The binder covers a face of the target built mainly from β-strands, with loops and short stretches of helix at its edges. The target is a RusA family crossover junction endodeoxyribonuclease from Sutterella, or possibly one domain of it, and the binder is a 113-residue nanobody.

Target sequence: MHIFVEGEPQGKARPRVVRGHAYTPQKTRDYERLIASTFKQAAFREGFKPIKGPVELTIIARFPVPKSYSKKRREACLRGCEQPTKKPDFDNIAKACGDSLNGLAYDDDSQIVKSTITKIYHQIPGIDVFITSYKPDDS

Starting nanobody: EVQLVESGGGVVQPGGSLRLSCVASRILFSIFISAWYRQTPGNQRDWLATIFSKGKITYADSVKGRFTVSRDNAKNTVYLQMNSLRPEDTALYYCRDFNTDYWGQGTLVTVSS

Predicted complex (target, then binder):
Amino acid sequence: MHIFVEGEPQGKARPRVVRGHAYTPQKTRDYERLIASTFKQAAFREGFKPIKGPVELTIIARFPVPKSYSKKRREACLRGCEQPTKKPDFDNIAKACGDSLNGLAYDDDSQIVKSTITKIYHQIPGIDVFITSYKPDDS
Amino acid sequence: EVQLVESGGGVVQPGGSLRLSCVASRILFSIFISAWYRQTPGNQRDWLATIFSKGKITYADSVKGRFTVSRDNAKNTVYLQMNSLRPEDTALYYCRDFNTDYWGQGTLVTVSS
């Protein structure tokens, strides 16, 4: 199944510890809720059944082109000649996606046995998330 | 402007095969991330497969084993080989460029029993 979540890609922020309690920052919670709600709507429409076995999670992270770039450079970025090399880090994006889909696409994100993340520049920032059953390549 | 042109649609009997083509222009094909979708009337477009610039391919579970994606960089073309076609595969088939979010106009596949 494929979903698109609008908004500049975000990574999982570290929980804050306040008076001995760990809290997830609200920006991270809001982003994870957006991923989850987007998934729920698509899953209901498509009749998606949670994956019981191994999962492959594939992500395209769409970054905005910096406003300081020239028109020529912006066009090159949008055609894929340049790749974004800035925060958030790829593993933090994957963690936010993986955590958001717990109990929805699968029981636990430990079922994710393969994950691929590609960062690209794009006019419409967001993340494309592809959720599929993992099957090892048959020899 | 990016341009994507799908072709190869037609009428086929159940169990038959078709090969769809998507010719891309005005794009650096070596970095091209493309996908195939299909749409039935009154429904959103359903994702079928994505092919990444380095050759990784991801298939939707509903078509894995029956559909194969390939690309020919020299021809700026992405292919969808569809085998063991079923009536439920009847749809308008689109190719998409993930880099620019451009869509082709679609090619109709009809599997009639």

Numbering is sequential along each chain and follows no antibody scheme. All structures and outcomes described here are computed predictions, and none is an experimental measurement. Every change is made in the nanobody, and each variant is compared with the template, the best design up to that point.

## Variant 1: position 101

Changing aspartate 101 to tyrosine in CDR3 greatly reduces predicted binding. The aspartate forms a salt bridge with target Arg62 and rests against target His122, whereas the tyrosine variant cannot be placed reliably on the target. A bulky, neutral ring probably cannot replace the charge pair. The starting design remains the template.

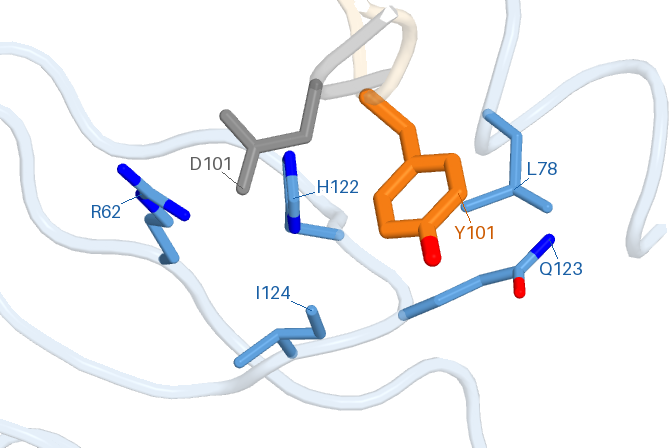
Aspartate 101 to tyrosine near target Arg62 and His122, with the old side chain in gray, the new one in orange and target residues in blue. Dashes in these pictures mark polar contacts in a single prediction; a bond that most other predictions lack is treated as absent in the text.

## Variant 2: positions 28 and 52

With leucine 28 to isoleucine in CDR1 and phenylalanine 52 to tryptophan in CDR2, predicted binding is reduced. In the template, Leu28 only grazes target Arg79 and Cys81, while Phe52 lies against target Thr58 and Ile60. The variant has no dependable binding geometry. The larger ring may crowd the strands, but the two changes cannot be separated, and neither is kept.

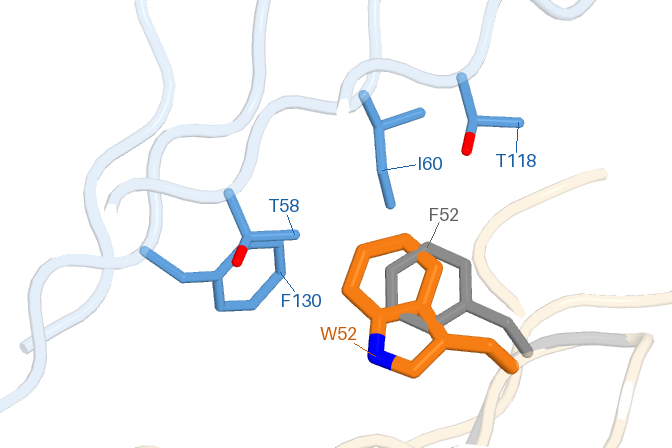
Phenylalanine 52 to tryptophan, with target Thr58, Ile60, Thr118 and Phe130.

## Variant 3: position 98

Phenylalanine 98 to methionine, in CDR3, greatly improves predicted binding. The phenylalanine contacts target His2, Ile60, Asp128 and Phe130. Of these, methionine clearly retains only Ile60, and it preserves the backbone hydrogen bond to target His122. Since the gain comes with fewer contacts, a flexible nonpolar chain may simply fit here with less strain than a rigid ring. This variant becomes the template.

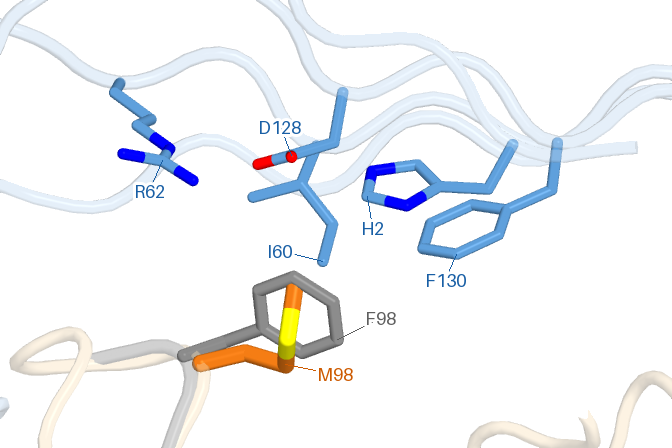
Phenylalanine 98 to methionine among target His2, Ile60, Asp128 and Phe130.

## Variant 4: position 99

Predicted binding is essentially unchanged by asparagine 99 to leucine in CDR3. The asparagine brushes target Leu78, Ile120, Tyr121 and His122. Leucine settles against Ile120 and makes a backbone hydrogen bond to His122, yet these firmer contacts bring no evident benefit. The template keeps Asn99.

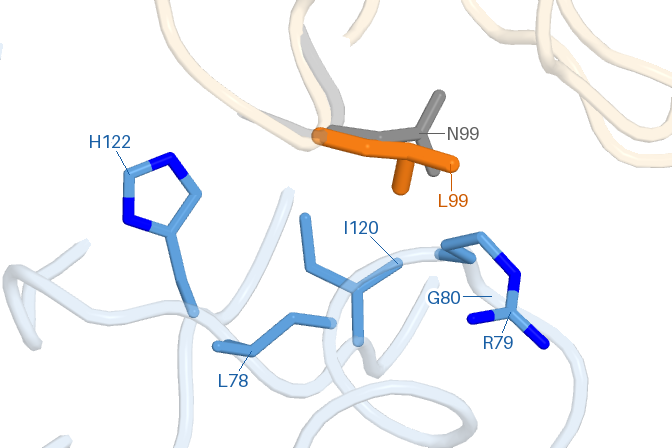
Asparagine 99 to leucine beside target Leu78, Ile120 and His122.

## Variant 5: positions 28 and 101

Combining leucine 28 to histidine with aspartate 101 to valine sharply reduces predicted binding. Leu28 has only a glancing contact with target Cys81, while Asp101 supplies the salt bridge to target Arg62. No reliable complex emerges for the variant. In light of variant 1, loss of the negative charge is the likelier cause, though the histidine may contribute. Both changes are dropped.

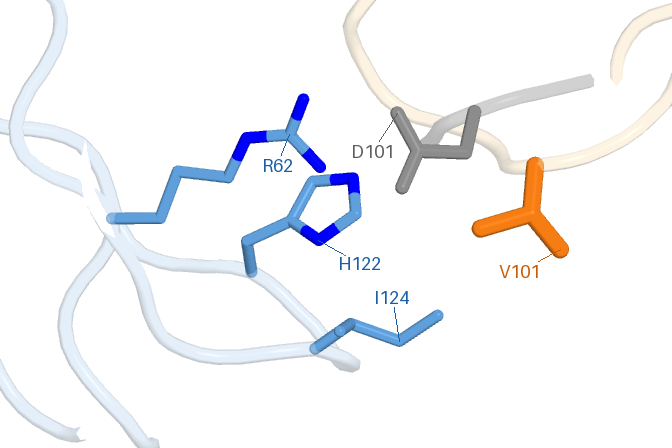
Aspartate 101 to valine near target Arg62, His122 and Ile124.

## Variant 6: position 57

Isoleucine 57 to leucine, in CDR2, leaves predicted binding about the same. Neither side chain makes a lasting contact with the target, so exchanging one nonpolar isomer for the other presumably matters little. The template stays as it is.

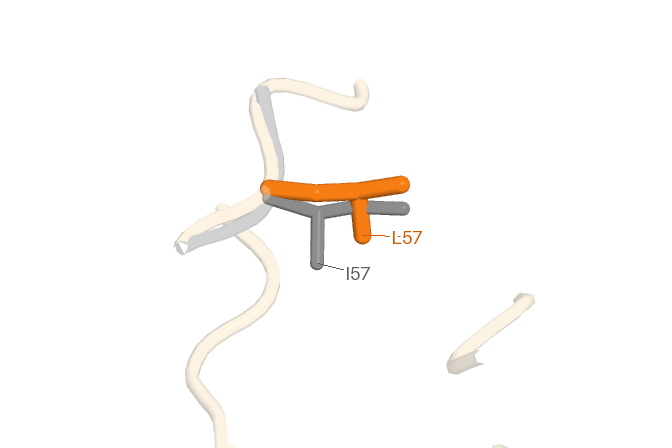
Isoleucine 57 to leucine, with no target residue near enough to be drawn.

## Variant 7: positions 33 and 52

When isoleucine 33 to valine in CDR1 is paired with phenylalanine 52 to valine, predicted binding is greatly reduced. Both original side chains contact target Ile60, and Phe52 also covers target Thr58. Neither valine holds a contact, the nanobody moves on the target, and its Met98 loses the backbone hydrogen bond to target His122. Shortening both side chains appears to remove nonpolar support that holds the binder in place. The variant is discarded.

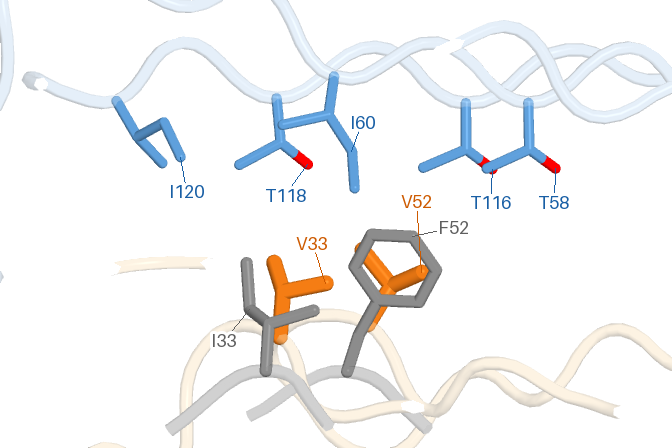
Phenylalanine 52 to valine and isoleucine 33 to valine, with target Thr58, Ile60 and Thr118.

## Variant 8: position 59

Tyrosine 59 to phenylalanine, in CDR2, reduces predicted binding. Both rings make only marginal contact with target Thr132, so the contacts do not explain the loss. The missing hydroxyl might matter within the nanobody itself. Tyr59 is retained.

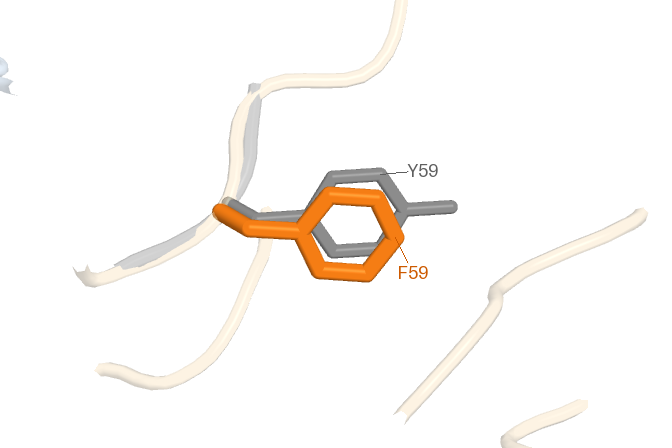
Tyrosine 59 to phenylalanine, with no target residue within drawing range.

## Variant 9: position 96

Changing arginine 96 to histidine in CDR3 strongly reduces predicted binding. The arginine sits close to target Arg62, an apparently unfavorable pairing of positive charges, and histidine has no persistent target contact. Elsewhere, binder Phe32 gains contact with target Arg79 and binder Met98 with target Phe130, but binder Asp101 no longer rests against target His122. Arg96 may help organize CDR3, a role that could outweigh the repulsion. It stays in the template.

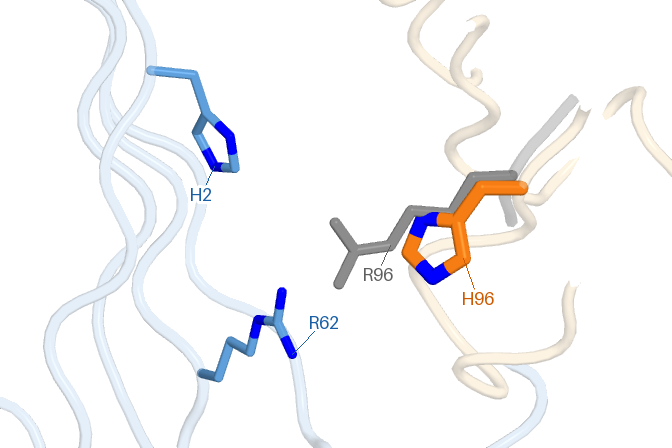
Arginine 96 to histidine near target His2 and Arg62.

## Variant 10: positions 31 and 33

Two CDR1 changes, isoleucine 31 to asparagine and isoleucine 33 to leucine, together reduce predicted binding. Asn31 keeps the contact with target Gly80 and adds a hydrogen bond to its backbone, while Leu33 still meets target Ile60. The contacts alone give no reason for the decline. Partly burying a polar amide, or altering the branching at position 33, could carry a cost. Neither change is adopted.

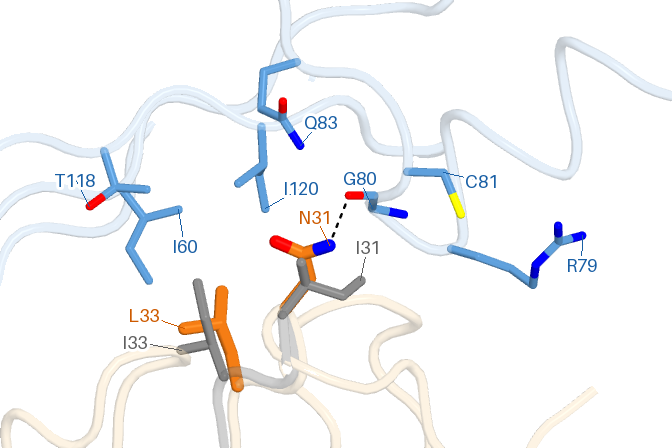
Isoleucine 31 to asparagine and isoleucine 33 to leucine, with target Ile60, Arg79, Gly80 and Cys81.

## Variant 11: position 101

Aspartate 101 to tyrosine, now made in the Met98 template, greatly reduces predicted binding. As in variant 1, the aspartate that pairs with target Arg62 and touches target His122 is gone, and the placement of the nanobody becomes uncertain. The preference for aspartate thus holds with either residue at position 98, and the template is unaltered.

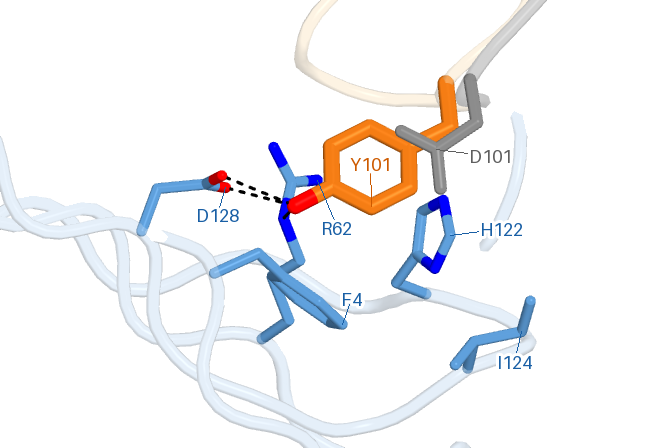
Aspartate 101 to tyrosine beside target Arg62, His122, Ile124 and Asp128.

## Variant 12: position 98

With methionine 98 to glutamine, predicted binding is greatly reduced. Methionine contacts target Ile60 and hydrogen-bonds through its backbone to target His122, but the glutamine variant finds no well-defined position. The two side chains are similar in length and flexibility, which suggests that a polar amide is poorly suited to this largely nonpolar spot. Met98 is kept.

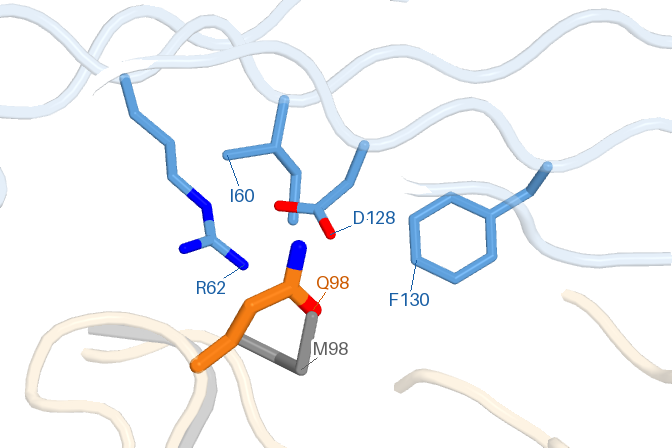
Methionine 98 to glutamine, overlaid on the earlier design's pose, with target Ile60, Arg62, Asp128 and Phe130.

## Variant 13: positions 99 and 100

Asparagine 99 to glycine together with threonine 100 to tryptophan, both in CDR3, reduces predicted binding by a wide margin. Both original residues touch the target only lightly. Gly99 makes a backbone hydrogen bond to target His122, and Trp100 lies against target Leu78 and Arg79, hydrogen-bonding to the Leu78 backbone. Binder Lys56 also gains a hydrogen bond to target Thr58 and moves away from target Lys114. These apparent gains leave the result unexplained, although glycine may loosen the loop or tryptophan may be too large. The pair is rejected.

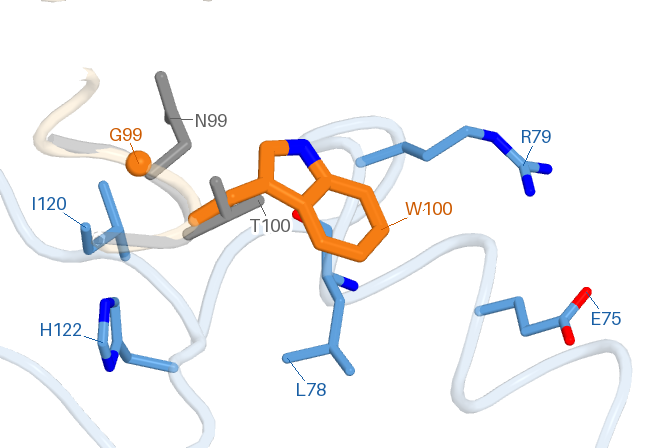
Asparagine 99 to glycine and threonine 100 to tryptophan, with target Leu78, Arg79, Ile120 and His122.

## Variant 14: positions 96 and 100

Predicted binding is greatly reduced by arginine 96 to glutamine combined with threonine 100 to histidine. Gln96 removes the positive charge near target Arg62 and makes no stable contact of its own. His100 reaches target Leu78 and hydrogen-bonds to its backbone, and binder Met98 gains contact with target Phe130. Variant 9 suggests that losing Arg96 could account for the decline, so the histidine's own effect is unknown. Neither change is carried forward.

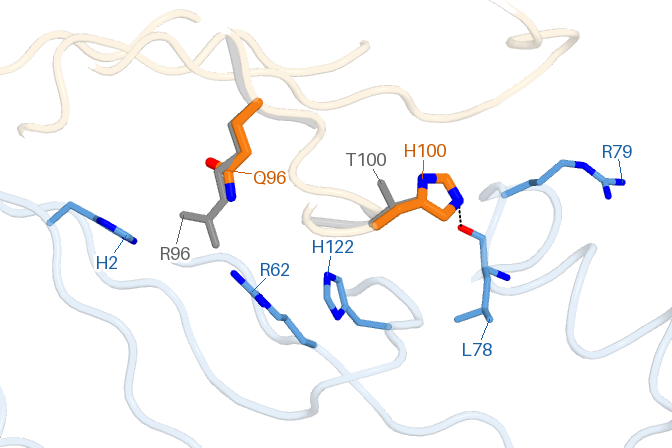
Threonine 100 to histidine and arginine 96 to glutamine, with target Arg62, Leu78, Arg79 and His122.

## Variant 15: position 98

Methionine 98 to leucine reduces predicted binding. The backbone hydrogen bond to target His122 survives, but the side chain loses target Ile60, and binder Thr50 loses its contact with target Phe130. Taken with phenylalanine and glutamine, this suggests that the site favors a side chain that is nonpolar, unbranched and flexible. The template retains methionine.

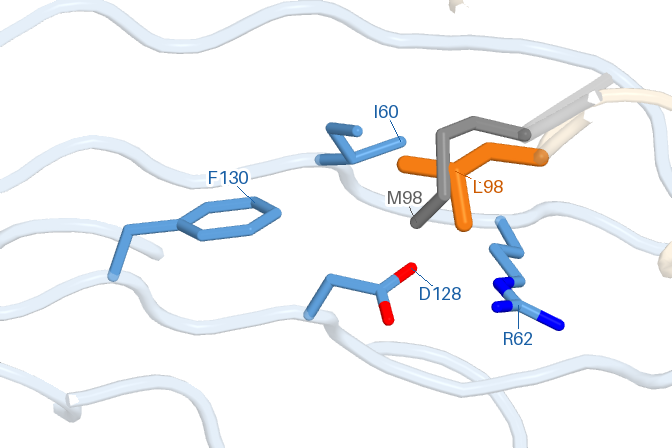
Methionine 98 to leucine among target Ile60, Arg62, Asp128 and Phe130.

## Variant 16: positions 31 and 58

Isoleucine 31 to leucine in CDR1, with threonine 58 to isoleucine in CDR2, improves predicted binding. The binder's Thr58 only skims target Thr58, Phe130 and Thr132, whereas isoleucine sits firmly against the first two. Leu31 gives up the contact with target Gly80, while neighboring binder Phe32 gains one with target Arg79. Replacing a hydroxyl with nonpolar bulk beside Phe130 is a plausible source of the gain, but neither change is tested alone. Both enter the template.

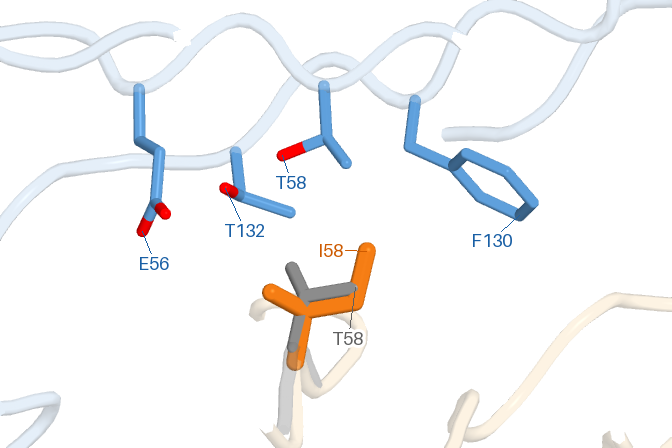
Threonine 58 to isoleucine in the binder, facing target Glu56, Thr58, Phe130 and Thr132.

## Variant 17: positions 34 and 100

With serine 34 to methionine in CDR1 and threonine 100 to leucine in CDR3, predicted binding is improved. Position 34 has no consistent target contact before or after. Thr100 merely brushes target His122, while leucine lies against target Leu78 and Arg79. In addition, the backbone of binder Arg26 hydrogen-bonds to target Arg79 and binder Leu31 reaches target Cys81, although binder Met98 loses a contact with target Asp128. Leucine plausibly suits Leu78 and the aliphatic stem of Arg79, but Met34 could also help from within the nanobody. Both changes are kept.

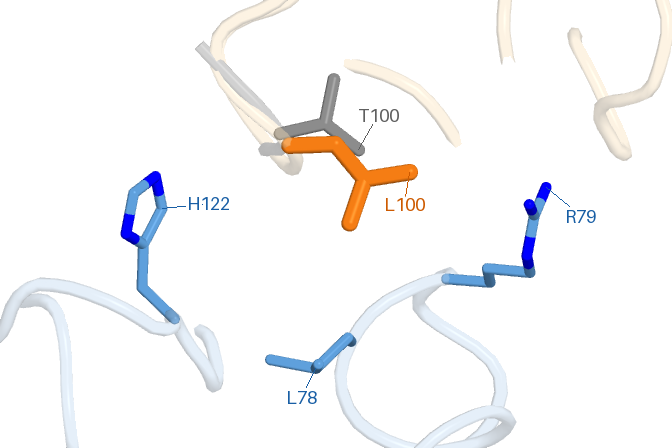
Threonine 100 to leucine, with target Leu78, Arg79 and His122.

## The resulting design

Variant 17 is the best design overall, with greatly improved predicted binding relative to the start and a confidently modelled interface. It carries Leu31, Met34, Ile58, Met98 and Leu100.

Final nanobody: EVQLVESGGGVVQPGGSLRLSCVASRILFSLFIMAWYRQTPGNQRDWLATIFSKGKIIYADSVKGRFTVSRDNAKNTVYLQMNSLRPEDTALYYCRDMNLDYWGQGTLVTVSS

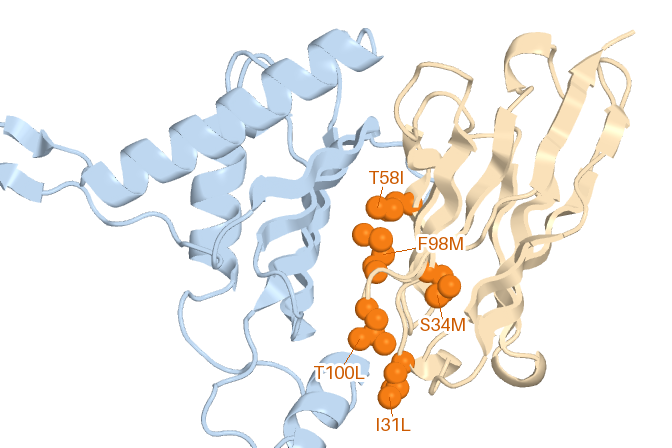
The whole final complex, with the target in pale blue, the binder in pale orange and side chains that differ from the start as orange spheres.

The predictions favor nonpolar coverage of the target's strands around Thr58, Ile60 and Phe130, supplied by binder Trp47, Ile33, Phe52 and Ile58. In CDR3, they favor a flexible methionine at 98, an aspartate at 101 to pair with target Arg62, and backbone hydrogen bonds to target His122. Leucines at binder positions 100 and 31, with Phe32, cover the target edge from Leu78 to Cys81, although the evidence for them comes from paired changes. Binder Tyr37, Gln44, Lys56 and Asp61 add polar contacts to target His2, Arg45, Glu56 and Ser133, respectively, but these positions are never varied.

The predictions disfavor replacing the binder's Asp101 with a neutral residue, shrinking positions 33 and 52 together, and placing a polar, branched or aromatic side chain at 98. They also favor keeping binder Arg96 despite its like-charged neighbor, and Tyr59 despite its slight contact. Added hydrogen bonds at the edge of this interface do not by themselves signal better predicted binding.